How do you grip a protein surface that is greasy in the middle and charged around the edges? Our target, an HTH-type transcriptional regulator from Actinomycetes, poses that problem with a mostly helical site where leucines and aromatic rings lie beside arginines and acids.

Here is the target: MCGRKATMDGAAESLDRLFRALADPTRRDILRRVGQAEHSVSALARAYPLSFAAVQKHVALLEKAGLVSKHRHGREHLVRPLPSGLRSVRTALDELAVLWEQRIGQMDALLTDSRAAPDEERARPESQEGQVP

And here is our starting minibinder, 65 residues long: MEEEREELRRLLIRIQIIKVDVLSDLAKKAIKNGSIEDMREVIRMVRIFNRIEDELEEAVERAEQ

All structures and binding effects here are computed, and none has been tested experimentally. The binder meets the target with two helices. Each candidate makes one or more swaps in the current lead, the best binder so far.

## Candidate 1

We begin on helix 2 with Glu53 to Val, and predicted affinity falls sharply. The glutamate forms a salt bridge with target Arg90, whereas the valine version cannot be placed reliably on the target. Losing that charge pair is a plausible cause.

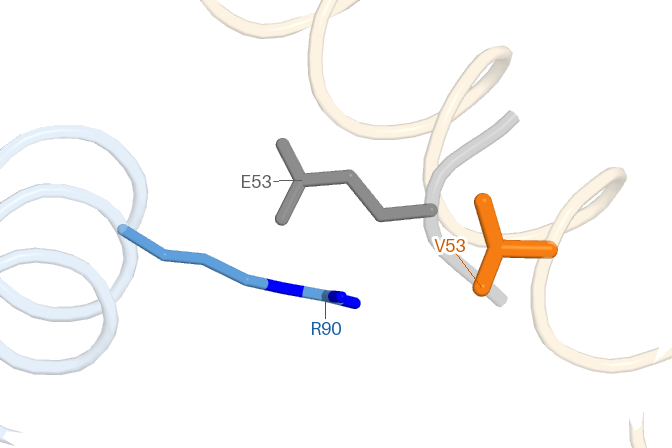
Glu53 to Val is overlaid on the earlier pose near target Arg90, with the old side chain gray, the new one orange and the target's residues blue. Here and below, any dashes link polar atoms that lie close in one sampled model; the text counts only contacts that most of the models share.

## Candidate 2

Now take Lys19 to Leu, Met39 to Lys, Arg47 to Lys and Asn50 to Asp. The modelled interface deteriorates badly, leaving no trustworthy arrangement. In the lead, Met39 rests on target Trp100 and Ile104, and Asn50 hydrogen-bonds to target Arg90 and Asp94. A charge against that greasy patch could hurt, as could an acid beside an acid.

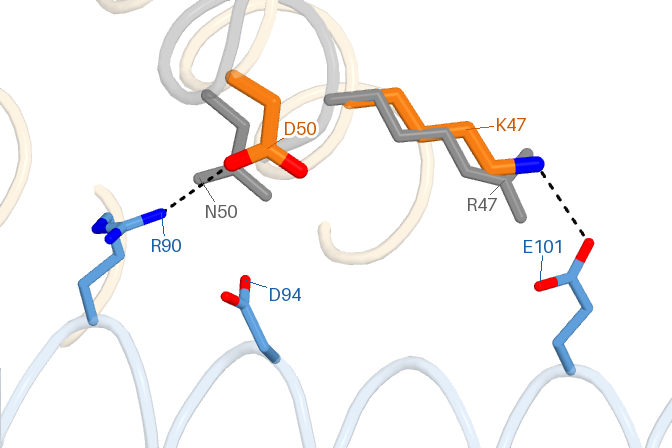
Asn50 to Asp and Arg47 to Lys appear with target Arg90, Asp94 and Glu101.

## Candidate 3

With Lys19 to Leu, Lys28 to Arg, Arg40 to Val and Asp54 to Asn, predicted affinity falls steeply. The new contacts are uncertain, but neutral replacements cannot keep the salt bridges from Arg40 to target Asp108 and from Asp54 to target Arg90. We cannot single out a culprit.

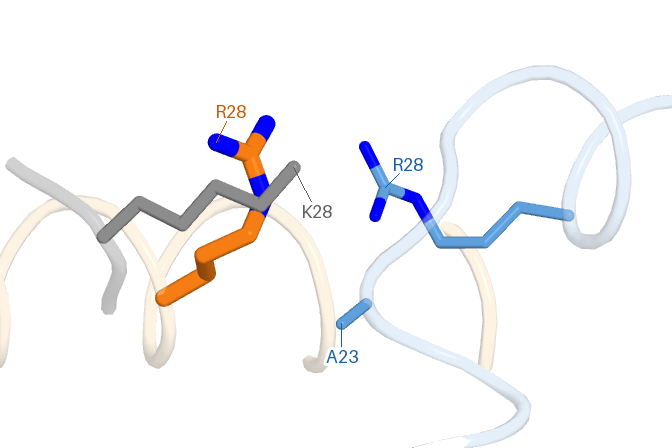
Binder Lys28 to Arg is shown with target Ala23 and Arg28.

## Candidate 4

Pair Ile43 to Leu with Glu53 to Trp, and the modelled interface deteriorates severely. No dependable complex emerges. The bridge to target Arg90 again loses its acid, and leucine's different branching may also disturb the fit Ile43 has against target Ala97, Trp100 and Glu101.

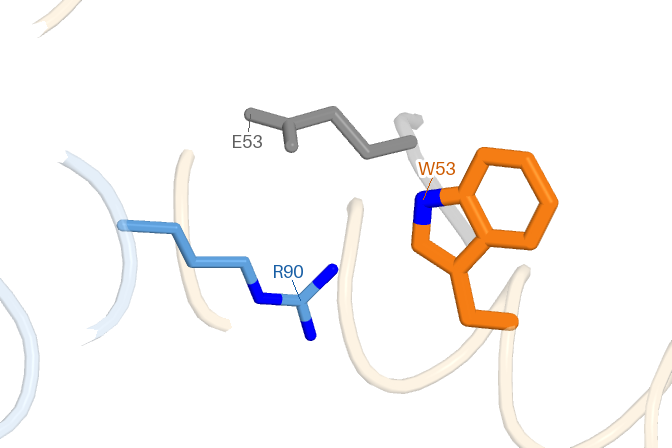
Glu53 to Trp is laid onto the earlier pose beside target Arg90.

## Candidate 5

Next come Asp21 to Ser, Ile36 to Val, Met39 to Val and Arg40 to Lys. Predicted affinity falls a long way, and the binder's position becomes unclear. Between them, Ile36 and Met39 cover target Trp100, Ile104 and Met107, which shorter valines may struggle to reach. Serine also gives up a salt bridge to target Arg28, though these effects cannot be separated.

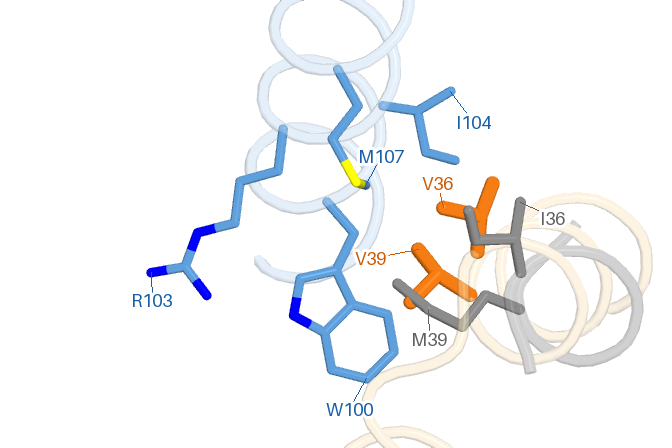
Met39 to Val and Ile36 to Val appear with target Trp100, Arg103, Ile104 and Met107.

## Candidate 6

What about Met39 to Asn alone? The modelled interface deteriorates greatly, with no convincing bound structure. A short polar amide probably cannot replace methionine's flexible, nonpolar cover over target Trp100 and Ile104. The starting design remains our lead.

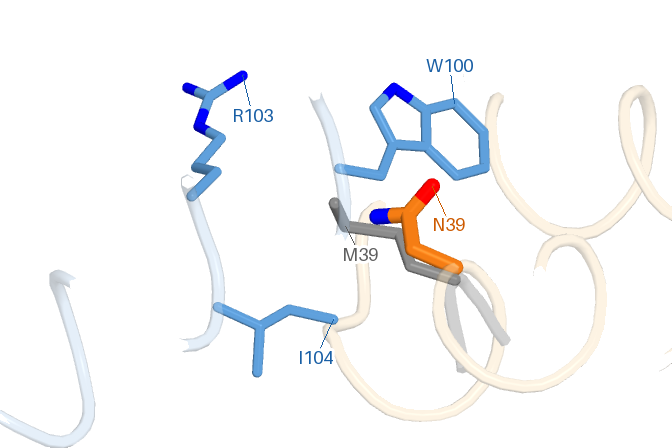
Met39 to Asn is overlaid on the earlier pose near target Trp100, Arg103 and Ile104.

## Candidate 7

On helix 1 we have Ile13 to Trp and Ile31 to Val. Predicted affinity rises, and this becomes the current lead. Where Ile13 touches target Pro81 and Leu86, tryptophan also reaches target Leu31, Gly35, Leu82 and Pro83, and hydrogen-bonds to that Leu31's backbone. Binder Val31 keeps the contact with target Trp100, while binder Arg10 gains packing and a backbone hydrogen bond with target Gln36. The broader coverage may help, but neither swap is tested alone.

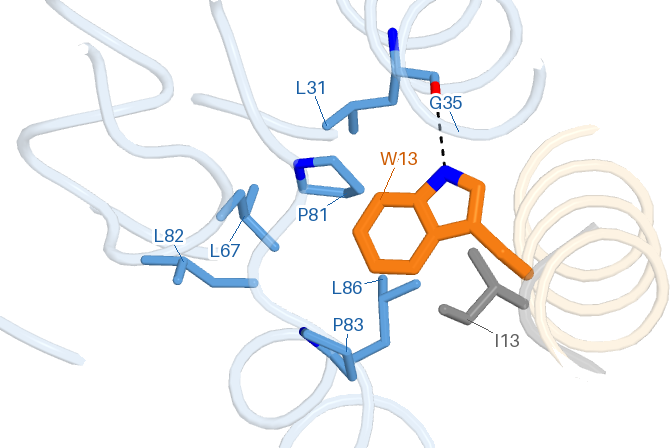
Ile13 to Trp is shown among target Leu31, Gly35, Pro81, Leu82, Pro83 and Leu86.

## Candidate 8

Swap Asp21 to Ile, and the modelled interface improves, so we carry it forward. Aspartate pairs with target Arg28; isoleucine lies against target Leu31 instead. Elsewhere, binder Ile17 picks up target Pro81, and binder Ser24 and Ala27 meet target Phe19, although the hydrogen bonds just gained disappear. Nonpolar packing along this helix seems worth more than the polar contacts surrendered.

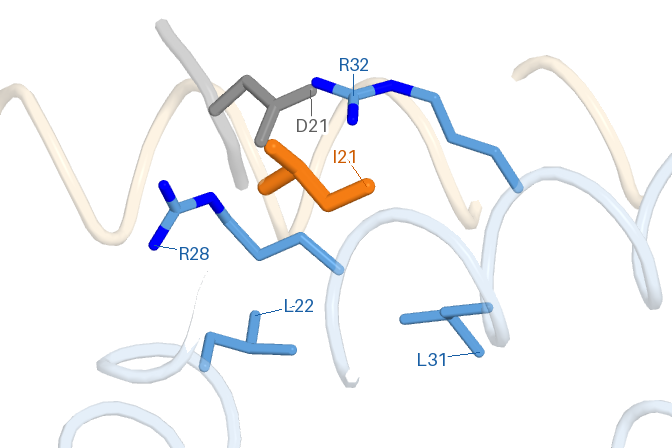
Asp21 to Ile appears with target Leu22, Arg28, Leu31 and Arg32.

## Candidate 9

Consider Arg14 to Glu, Ala27 to Pro, Val42 to Pro and Asp54 to Ala. Predicted affinity falls heavily, and we get no reliable geometry. Ala27 and Val42 sit within helices, against target Phe19 and Trp100 respectively. Proline lacks the backbone hydrogen a helix needs, so both helices may distort. Alanine also forfeits a bridge to target Arg90.

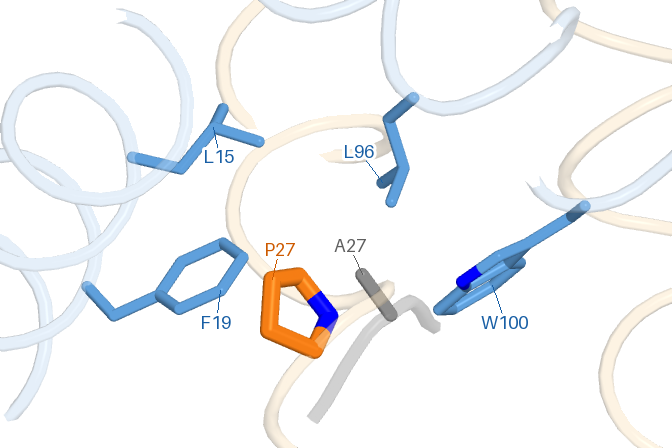
Ala27 to Pro is laid onto the earlier pose with target Leu15, Phe19, Leu96 and Trp100.

## Candidate 10

With Glu53 to Leu, the modelled interface deteriorates drastically, and the binder finds no clear seat. Valine, tryptophan and leucine differ in shape, yet none can form a salt bridge with target Arg90, which points toward the missing charge.

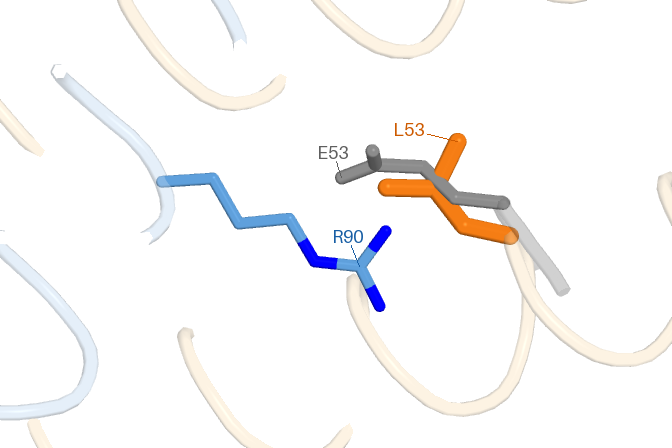
Glu53 to Leu is shown beside target Arg90.

## Candidate 11

Here we combine Val20 to Met, Lys28 to Met, Arg47 to Met and Glu53 to Trp. Predicted affinity falls far below the lead's, with no credible new contacts. Val20 nestles among target Leu18, Leu22 and Val89, where methionine might be crowded. Losing the bridges to target Glu101 and Arg90 could equally explain it.

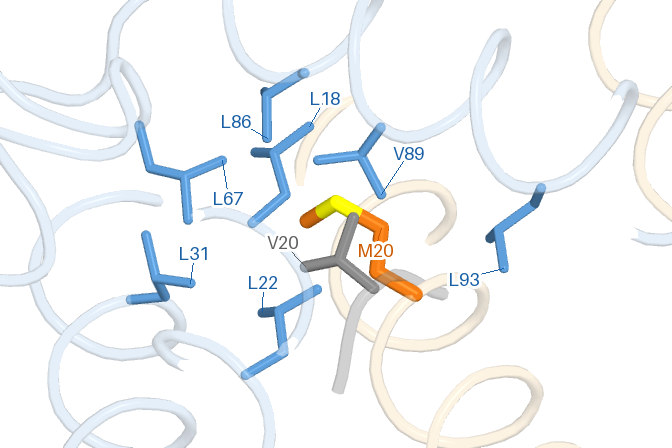
Val20 to Met appears among target Leu18, Leu22, Val89 and neighboring leucines.

## Candidate 12

The swaps are Arg10 to Asp, Gln16 to Thr, Met39 to Asn and Val42 to Arg. Our modelled interface deteriorates sharply, and the docking is unresolved. Arg10 only grazes the target, and Gln16 touches target Leu86. Likelier trouble lies at target Trp100, whose nonpolar partners Met39 and Val42 both turn polar.

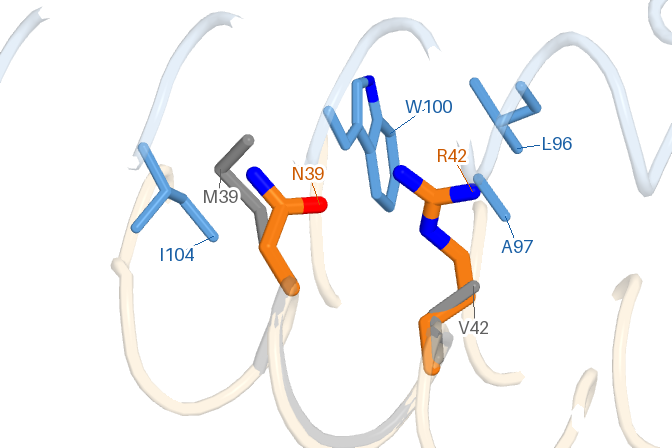
Met39 to Asn and Val42 to Arg are overlaid on the earlier pose near target Leu96, Ala97, Trp100 and Ile104.

## Candidate 13

Now try Trp13 to Leu, Arg14 to Lys, Ala30 to Met and Val46 to Lys. There is a large fall in predicted affinity, without a placement we can trust. Small Ala30 and Val46 fit against target Trp100 and Ala97 respectively, so added bulk or buried charge may contribute.

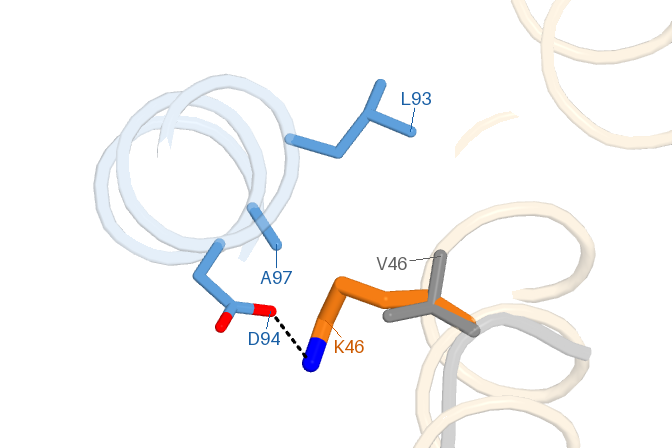
Val46 to Lys is shown with target Leu93, Asp94 and Ala97.

## Candidate 14

This candidate carries Trp13 to Ile, Lys28 to Arg, Val31 to Ile and Val60 to Ile. The modelled interface improves, and all four enter the current lead. Ile13 keeps tryptophan's contacts with target Pro81 and Pro83 and adds Leu86. Binder Ile31 reaches target Phe19 as well as Trp100, and binder Ser24 gains target Leu22.

Binder residue 28 shifts from target Phe19 to Ala23, despite lying near the target's own positive Arg28. Residue 60 makes no lasting contact before or after. Restoring two original isoleucines may suit the helix now that Ile21 is present, but the credit belongs to the group.

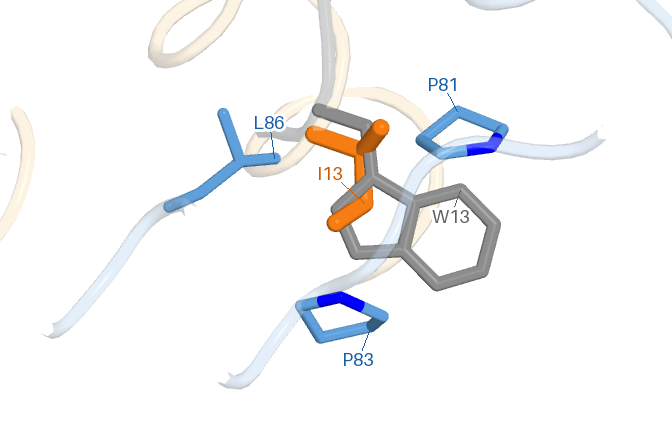
Trp13 to Ile appears with target Pro81, Pro83 and Leu86.

## Candidate 15

Arg40 to Lys leaves predicted affinity essentially level, and the lead keeps arginine. Lysine still leans on target Ile104 but loses the bridge to target Asp108, suggesting that this charge pair adds little.

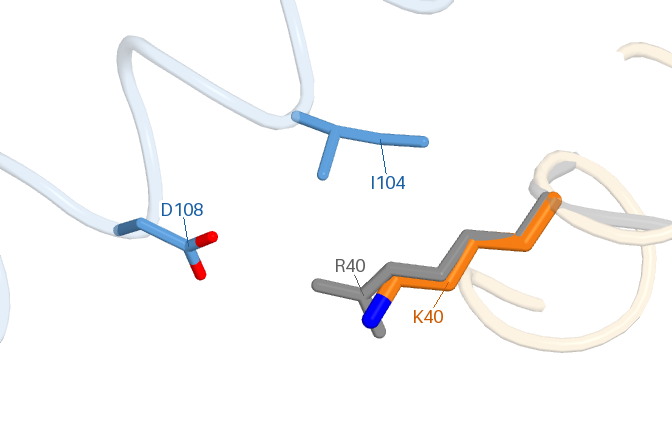
Arg40 to Lys is shown with target Ile104 and Asp108.

## Candidate 16

Take Ile13 to Phe with Asp54 to Glu. Predicted affinity falls, so neither is kept. Phenylalanine retains target Pro81 and Leu86 but misses Pro83. Glutamate, though still acidic, loses the bridge to target Arg90, and binder Asn50 lets go of that arginine too, while binder Lys19 brings a like charge near it. Either swap could drive this rearrangement.

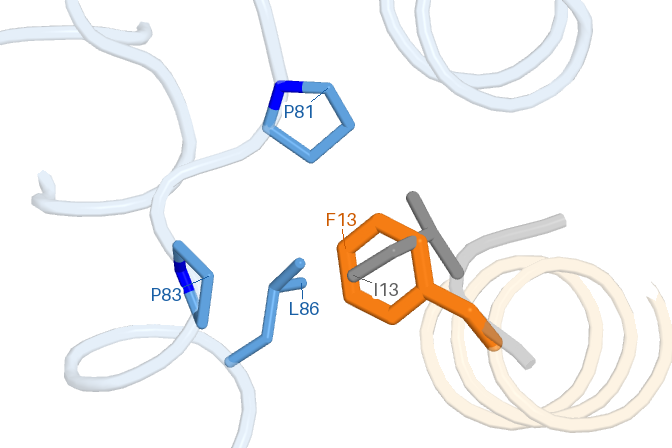
Ile13 to Phe appears with target Pro81, Pro83 and Leu86.

## What this target wants

Our best design is candidate 14: MEEEREELRRLLIRIQIIKVIVLSDLARKAIKNGSIEDMREVIRMVRIFNRIEDELEEAIERAEQ

Its net swaps are Asp21 to Ile, Lys28 to Arg and Val60 to Ile, and its predicted affinity is far above the start's, with a confidently modelled interface.

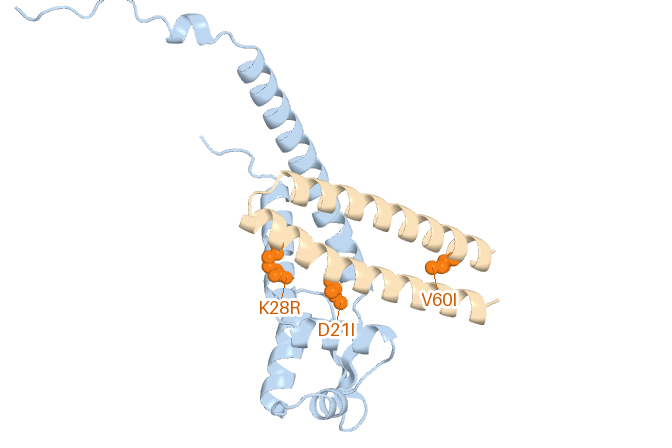
The whole complex shows the target in pale blue and the binder in pale orange, with side chains that differ from the start as orange spheres.

On helix 1, the predictions favor a nonpolar face: isoleucines at 13, 17 and 21 and valine at 20 against the target's leucines and prolines, then Ala27, Ala30 and Ile31 against target Phe19 and Trp100. The cleanest evidence is at 21, where isoleucine outperforms a salt-bridging aspartate.

On helix 2, they favor methionine at 39 over target Trp100 and Ile104, with nonpolar neighbors at 36, 42, 43 and 46. Position 40 accepts arginine or lysine. They also favor keeping Arg47 opposite target Glu101, and Asn50 and Asp54 by target Arg90, although these were changed only in combinations. Glu53 is favored as well, even though its bridge is not among the best design's contacts.

The predictions argue against hydrophobic replacements at 53 and a short polar residue at 39. More tentatively, they discourage prolines within the helices and new charges in the greasy center.